The surface this binder covers is partly helical and partly loop, with aromatic and methionine side chains scattered among polar ones. It belongs to a DUF4760 domain-containing protein from Caerostris, and the binder is a 65-residue miniprotein with three helices. All structures here are computed, and each verdict comes from a predicted interface score rather than a measured affinity.

Target sequence: MNNSDVPFSLDLEGSDSEEMNFAFGVVTFVMNQYFPYWFQQDAPGDGISDAISRRVLLICEKNHEKFRWSFQQLFQSSPESFASHAKRMTNMLRDMKYRHKRFLHYCAEISVYSAYMYHAGNMEGAQTAISNIFSYLWYLKSKKENLDFTLRDQWKNLEEYCTYISDEVDL

Starting binder: MIRFEDLSPEQQEQVKKLSPEQLKIFRRILKRVRDLFPDADDDTIFRISSLVSKAFFKLLRRARR

Predicted complex (target, then binder):
Amino acid sequence: MNNSDVPFSLDLEGSDSEEMNFAFGVVTFVMNQYFPYWFQQDAPGDGISDAISRRVLLICEKNHEKFRWSFQQLFQSSPESFASHAKRMTNMLRDMKYRHKRFLHYCAEISVYSAYMYHAGNMEGAQTAISNIFSYLWYLKSKKENLDFTLRDQWKNLEEYCTYISDEVDL
Amino acid sequence: MIRFEDLSPEQQEQVKKLSPEQLKIFRRILKRVRDLFPDADDDTIFRISSLVSKAFFKLLRRARR
Repeated sequence: MNNSDVPFSLDLEGSDSEEMNFAFGVVTFVMNQYFPYWFQQDAPGDGISDAISRRVLLICEKNHEKFRWSFQQLFQSSPESFASHAKRMTNMLRDMKYRHKRFLHYCAEISVYSAYMYHAGNMEGAQTAISNIFSYLWYLKSKKENLDFTLRDQWKNLEEYCTYISDEVDL
Repeated sequence: MIRFEDLSPEQQEQVKKLSPEQLKIFRRILKRVRDLFPDADDDTIFRISSLVSKAFFKLLRRARR
């Protein structure tokens, strides 16, 4: 029996679901890259490995100008506008077959937008990003006929994917 | 949309322990979780909202420097 379903207010530092730990970890990792004073550089994102972190960072760096431009064009710095756009991103991803590259790109993009929202004075952007990533992972977990995704094997497989690509790109 | 009186006694106690500021945040999270999970029942919405809130409060503590 998994205790992750216990109401959370008594155990704010207790363990959560794997999906929530991942969503929190990737968002906080990306935000820390944009705001070093928020977390120290060596403060890890809870729930993600170094391999995944490096791959996400590579995606952020390669797409920096595109994400910045897209944020400026699509959002009016409104939390509601970001929430609506994030939901559309998540729905589009749910309509597609799962791919590691597509998922990591989505995680990087939505997390970068949450960092831009924070820069504009709105911490609620991080809540939006965490909620959307979690809702996608919850959707994947609920689909028992998705042969490309088994919860446990998928996390290990994702880490191996990130490790391989990161090594090739740097050399 | 989820009323306090409809919560279990255990859930009511969890909500009572939230500060007024935390409660405002939790209510906003409930609303957004309902929007993201439109087919989920109220118990599922509360449980997901509790998980999101826990993660977000952890984030706020780390950011309040």

Each mutant is built on the best design so far, the template, and compared with it. Substitutions are always in the binder. The starting design has no reliable docked position, so its residues have no contacts worth quoting.

The first mutant makes K54A, L59A and R62Q, all in helix 3. Predicted affinity decreases, and the placement stays uncertain. Two positive charges and a leucine are gone, but there are no dependable contacts to show which loss matters.

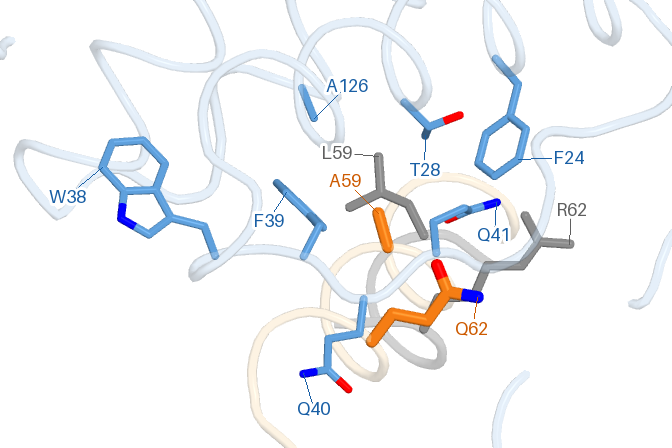
R62Q and L59A near target F24, W38 and F39, with old side chains in gray, new ones in orange and target residues in blue. Each close-up shows one of several predicted models, with close polar atoms joined by dashes; the discussion ignores those that don't recur across predictions.

R62Y alone swaps that helix 3 arginine for an aromatic ring. The score is essentially unchanged, so the template stays. The tyrosine is modelled against target F39 and D42, with a hydrogen bond to D42, but these plausible contacts bring no clear advantage.

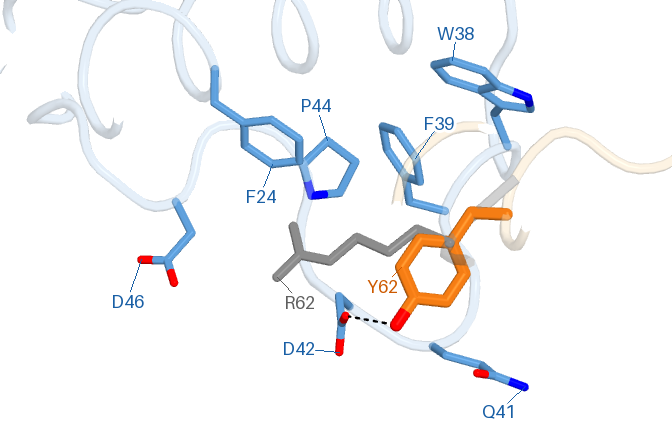
R62Y with target F24, F39, D42 and D46.

Next come L36Y in helix 2, F37L in the following loop and L51M in helix 3. This combination underperforms in silico. It moves an aromatic ring one position along the chain, but without a credible complex the cause of the drop is unknown.

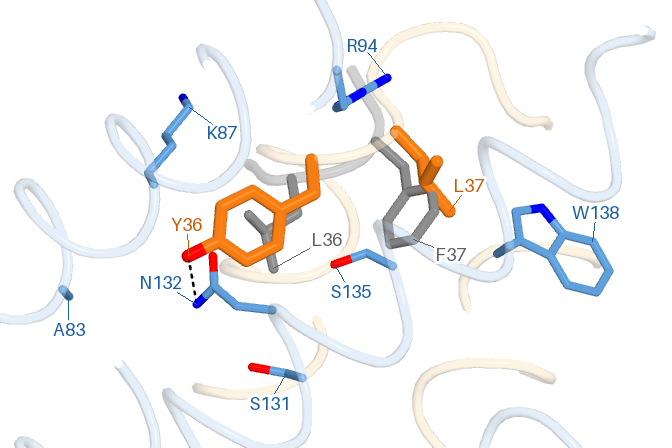
L36Y and F37L with target K87, S131, S135 and W138.

L36M in helix 2 is then combined with R47K, L51F and K54L, which make helix 3 more hydrophobic. The mutant is predicted to bind more weakly. The added nonpolar surface does not settle it on any one site.

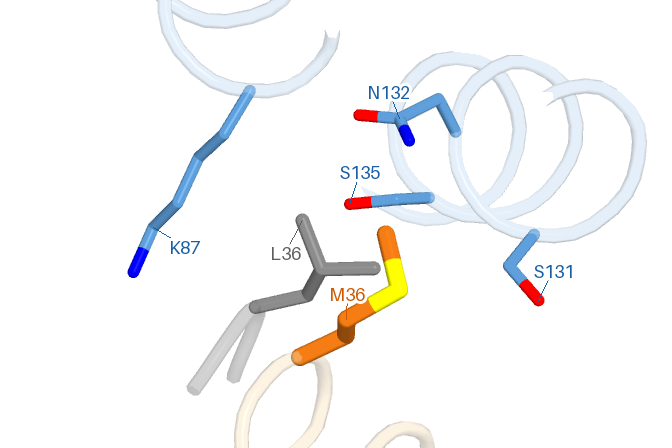
L36M with target K87, S131, N132 and S135.

R32A removes a charge from helix 2, while S53T, K54R and L60V are conservative changes in helix 3. Predicted affinity holds about level. Docking is still ambiguous, and the set is not kept.

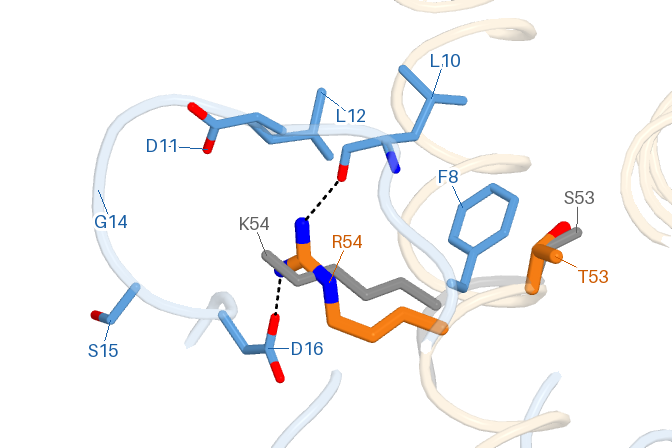
K54R and S53T with target F8, L10, L12 and D16.

L36V and F37S shrink the hydrophobic pair at the end of helix 2, and A55M lengthens a helix 3 side chain. The result is inferior by the score. Losing nonpolar bulk at 36 and 37 could contribute, though no trustworthy contacts back that guess.

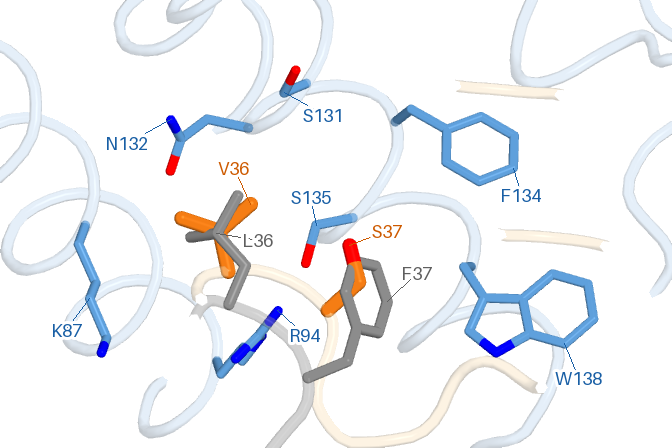
L36V and F37S with target K87, F134, S135 and W138.

Another mutant puts R28P and I29F in helix 2, and F57E and K58R in helix 3. It scores much like the template and is set aside. Proline usually disturbs a helix, but a tie between two uncertainly placed designs says little about what these positions tolerate.

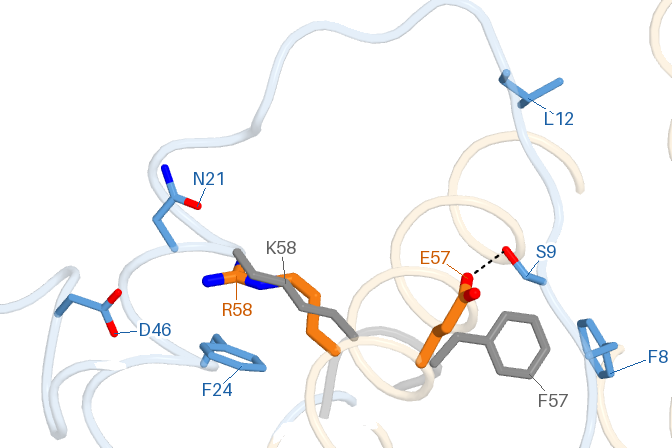
F57E and K58R with target F8, L12, F24 and D46.

L60F replaces a leucine late in helix 3 with a larger, flat side chain. The substitution is expected to hurt. The binding mode remains unresolved, so there is no structural explanation.

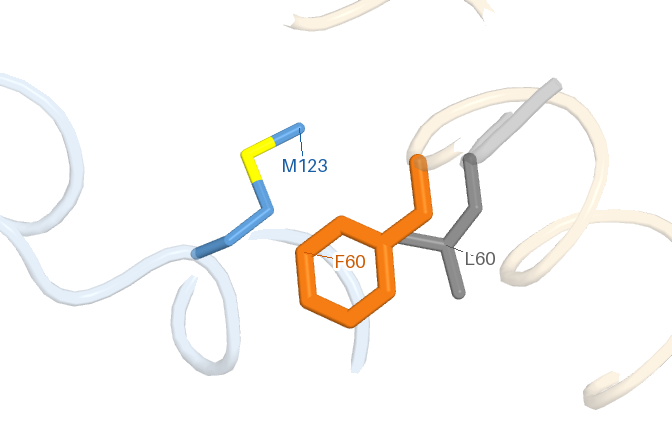
L60F with target M123.

I48V, K54S, A55Q and R61D together make helix 3 considerably less positive. Predicted affinity falls. With the binder still lacking a defined position, charge effects cannot be separated from changes in size.

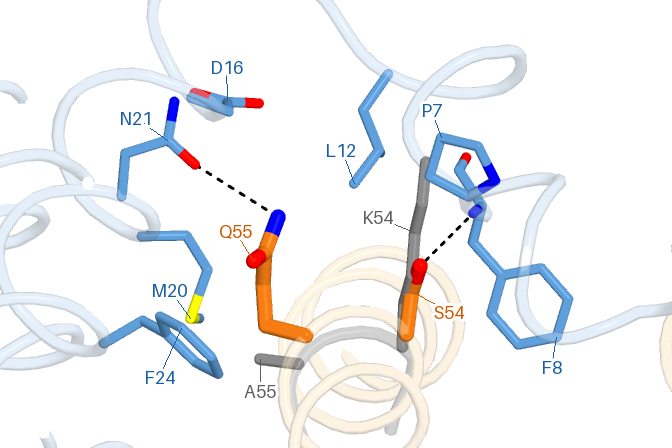
K54S and A55Q with target F8, L12, M20 and F24.

L18S, in the loop after helix 1, arrives with R47I and L59Y in helix 3. The prediction hardly moves. No convincing complex emerges, and the starting design remains the template.

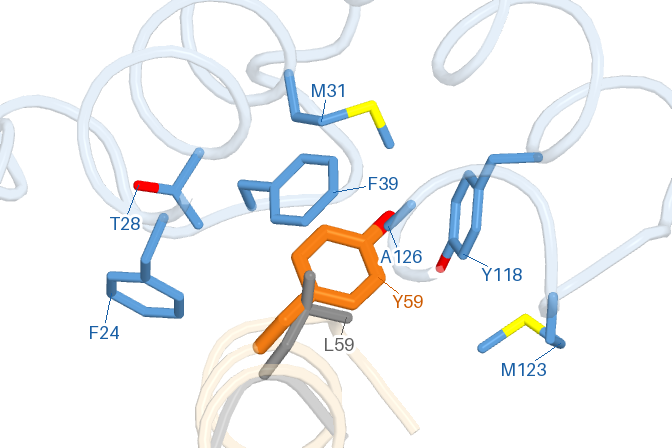
L59Y with target F24, F39, Y118 and A126.

A40E replaces an alanine with no assignable partner, in the loop between helices 2 and 3. Predicted affinity increases sharply, and this mutant becomes the template. The binder now has a defined position, with E40 lying against target W138 and hydrogen bonding to it. Glutamate probably suits a tryptophan because its methylenes can rest on the ring while its carboxylate accepts a bond from the indole NH. As the only substitution, it gets the credit.

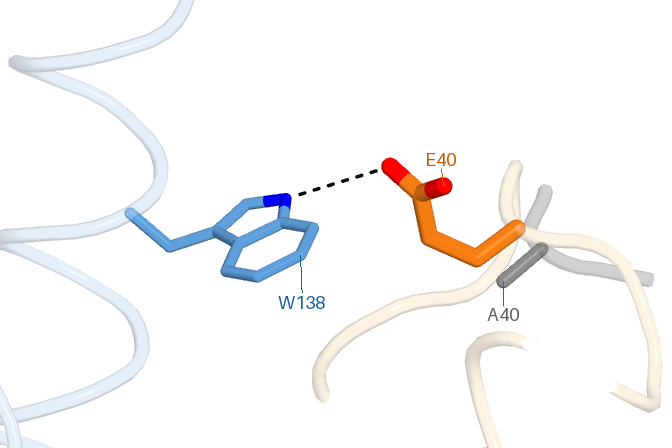
A40E with target W138.

On that background come R32E, F56Y and R65Q. In helix 2, R32 forms salt bridges with target E80 and E124 and a hydrogen bond with Q127. In helix 3, F56 rests on target M123, E124 and Q127, while the binder's terminal R65 has no steady partner. The mutant is superior by the score, and all three substitutions carry forward.

E32 now hydrogen bonds to target Q127, T128 and S131, Y56 stays on target M123 and Q127, and Q65 only grazes target Q40. Elsewhere, R28 gains a hydrogen bond to target Q127 and the L36 backbone gains one to target R94, while L59 leaves target A126. A carboxylate facing amide and hydroxyl donors may be worth more than the lost salt bridges, although its contribution is not isolated here.

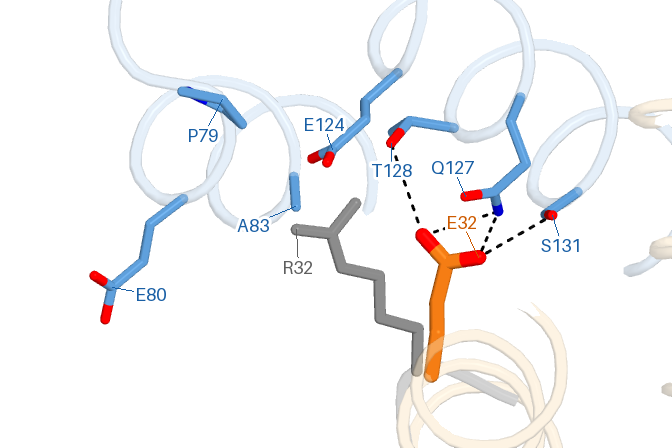
R32E with target E80, E124, Q127, T128 and S131.

E40H changes the loop glutamate that leans on and hydrogen bonds to target W138. This mutant is predicted to bind much more weakly. Histidine makes only glancing contact with the tryptophan, and the hydrogen bond is gone. Since alanine also does poorly, the position seems to depend on glutamate's combination of reach, flexibility and a charged acceptor.

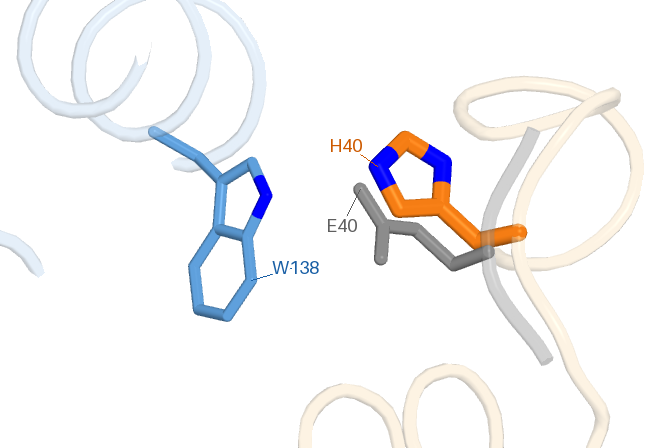
E40H with target W138.

Q14F alters a helix 1 glutamine that touches target D11 and hydrogen bonds to its backbone. There is no appreciable change in predicted affinity, and glutamine stays. The phenylalanine finds no lasting partner, the binder shifts, and its F57 comes off target F8. That backbone bond apparently contributes little.

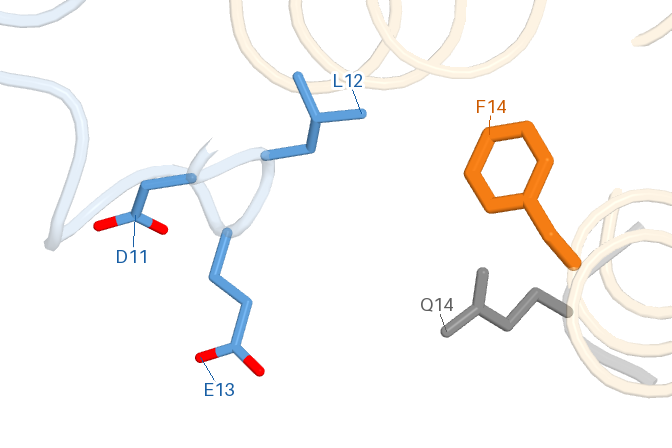
Q14F with target D11, L12 and E13.

R3K near the N terminus, with E21R and K31R in helix 2, changes residues that make no consistent contact with the target. The mutant ties with the template and is not adopted. The new side chains are equally unengaged, which probably explains why even a charge reversal passes unnoticed.

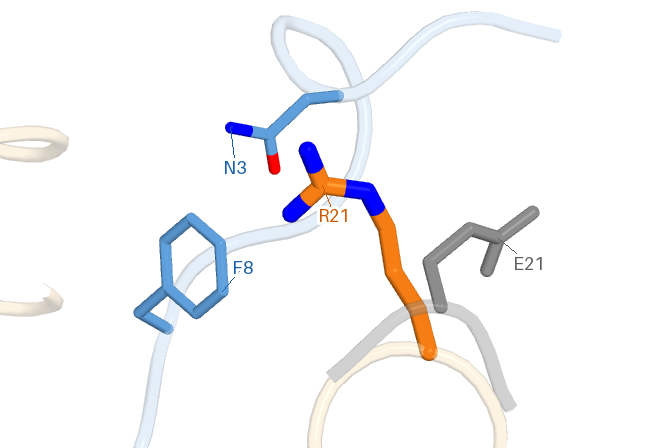
E21R with target N3 and F8.

The next set is R28S, S50A, S53G and A63V. In helix 2, R28 has a salt bridge with target E124 and a hydrogen bond to Q127. In helix 3, S50 touches target L12 and S53 has no regular partner, while A63, just past the helix, sits against target W38. The mutant outperforms the template in silico and replaces it.

V63 now contacts target F39 and Y118, A50 meets target L10, and G53 just brushes target F8. S28 keeps a hydrogen bond to target Q127 without the salt bridge. Binder Q22 and Y56 gain hydrogen bonds to the backbones of target V6 and M123, respectively, and E32 settles against target T128 while losing its bond to S131. Valine may fill the aromatic patch better, and smaller side chains at 28, 50 and 53 may allow a closer approach, but the gain belongs to the group.

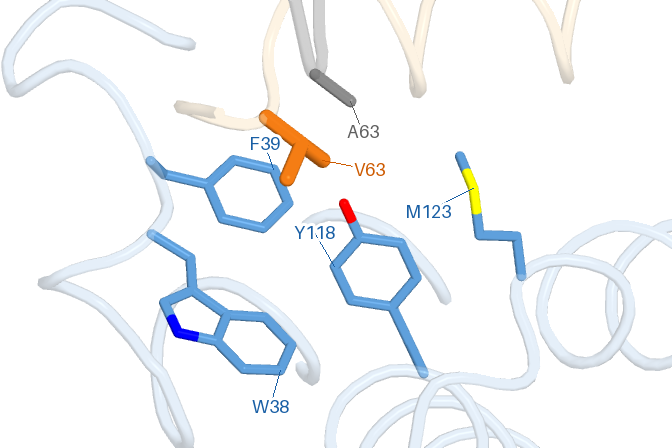
A63V with target W38, F39, Y118 and M123.

F26V and I29S in helix 2 are paired with A50V in helix 3. The old residues lie against target F8, Q127 and L10, respectively. Predicted affinity decreases steeply. Neither V26 nor S29 holds a contact, and V50 moves onto target F8 as the binder shifts. Binder L18 loses target F8, and the hydrogen bonds from Q22 to target V6 and from E32 to target Q127 disappear. Helix 3 picks up contacts with target Q127 and I130, evidently too little to compensate. Trimming the two helix 2 side chains likely removes support for the original orientation, though the extra bulk at 50 could also displace it.

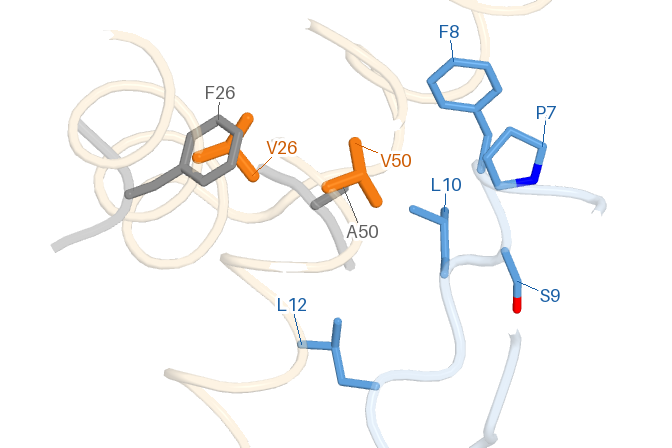
A50V and F26V with target F8, L10 and L12.

Q22R, I29A and E32Q change helix 2, and L51A changes helix 3. In the template, Q22 bonds to the backbone of target V6, I29 leans on target Q127, E32 bonds to target Q127 and T128, and L51 covers target S15 and M20. The mutant is far inferior by the score. R22 lies on target L12 instead, and the two alanines scarcely reach target Q127 and M20. Q32 bonds to target T128 and S131 but no longer to Q127. Binder F57 also loses target F8, and K58 loses its salt bridge with target D46. Thinner packing and rearranged hydrogen bonds are both plausible causes, and no single substitution can be blamed.

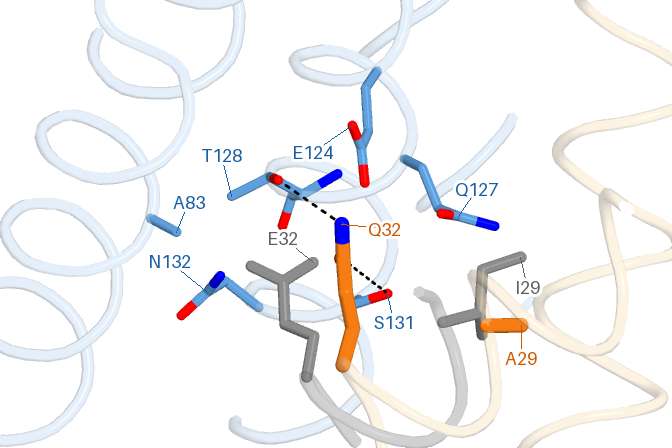
E32Q and I29A with target Q127, T128 and S131.

E32P by itself replaces the helix 2 glutamate that bonds to target Q127 and T128. It is expected to hurt badly. Proline makes no stable target contact, binder I29 comes off target Q127, and D35 loses its salt bridge with target K87, with only a contact between L51 and target S17 in return. Proline lacks both a polar side chain and a backbone NH, so it probably distorts the helix as well as deleting the bonds. That would explain losses one turn away on either side.

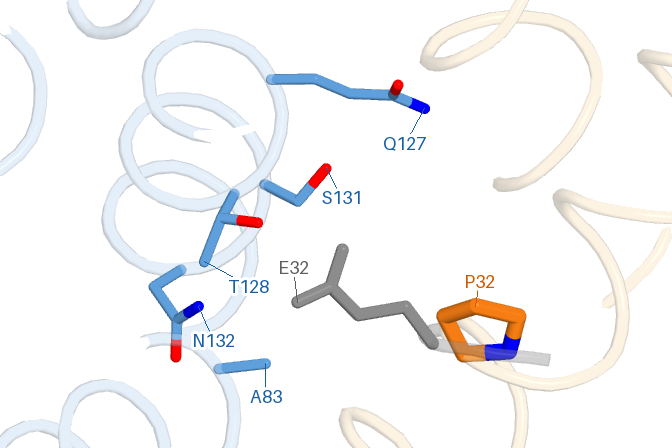
E32P with target A83, Q127, T128 and S131.

The best design overall is therefore the template carrying R28S, R32E, A40E, S50A, S53G, F56Y, A63V and R65Q. It is predicted to bind far more tightly than the start, with a confidently modelled interface.

Final binder: MIRFEDLSPEQQEQVKKLSPEQLKIFRSILKEVRDLFPDEDDDTIFRISALVGKAYFKLLRRVRQ

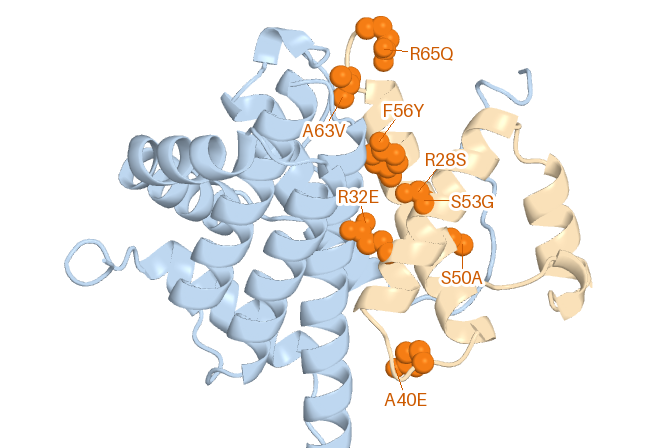
The final complex, with the target in pale blue, the binder in pale orange and side chains that differ from the start as orange spheres.

For this target, the predictions most clearly favor glutamate at binder position 40, hydrogen bonded to target W138, with binder F37, T44 and I48 gathered around the same ring. They also favor an intact helix 2 with hydrogen-bonding side chains facing target Q127 and T128. In the binder these are E32 and a small polar S28, supported by the bulk of I29 and by D35 pairing with target K87.

Much of the remaining modelled interface calls for nonpolar side chains. Binder L18, F26 and F57 surround target F8, with Q22 bonding to the target backbone nearby and small residues at binder positions 50 and 53. Binder L51, V52 and A55 cover target M20, Y56 lies on target M123 and bonds to its backbone, and V63 meets target F39 and Y118. Positive K58 and R62 complement target D46. These assignments rest on the model and on grouped substitutions, so they are less certain than the preference at 40.

The predictions argue against alanine or histidine at 40, proline at 32, and combinations that cut down the hydrophobic side chains at 26, 29 or 51. Changing outlying binder positions such as 3, 21 and 31 offers no expected gain.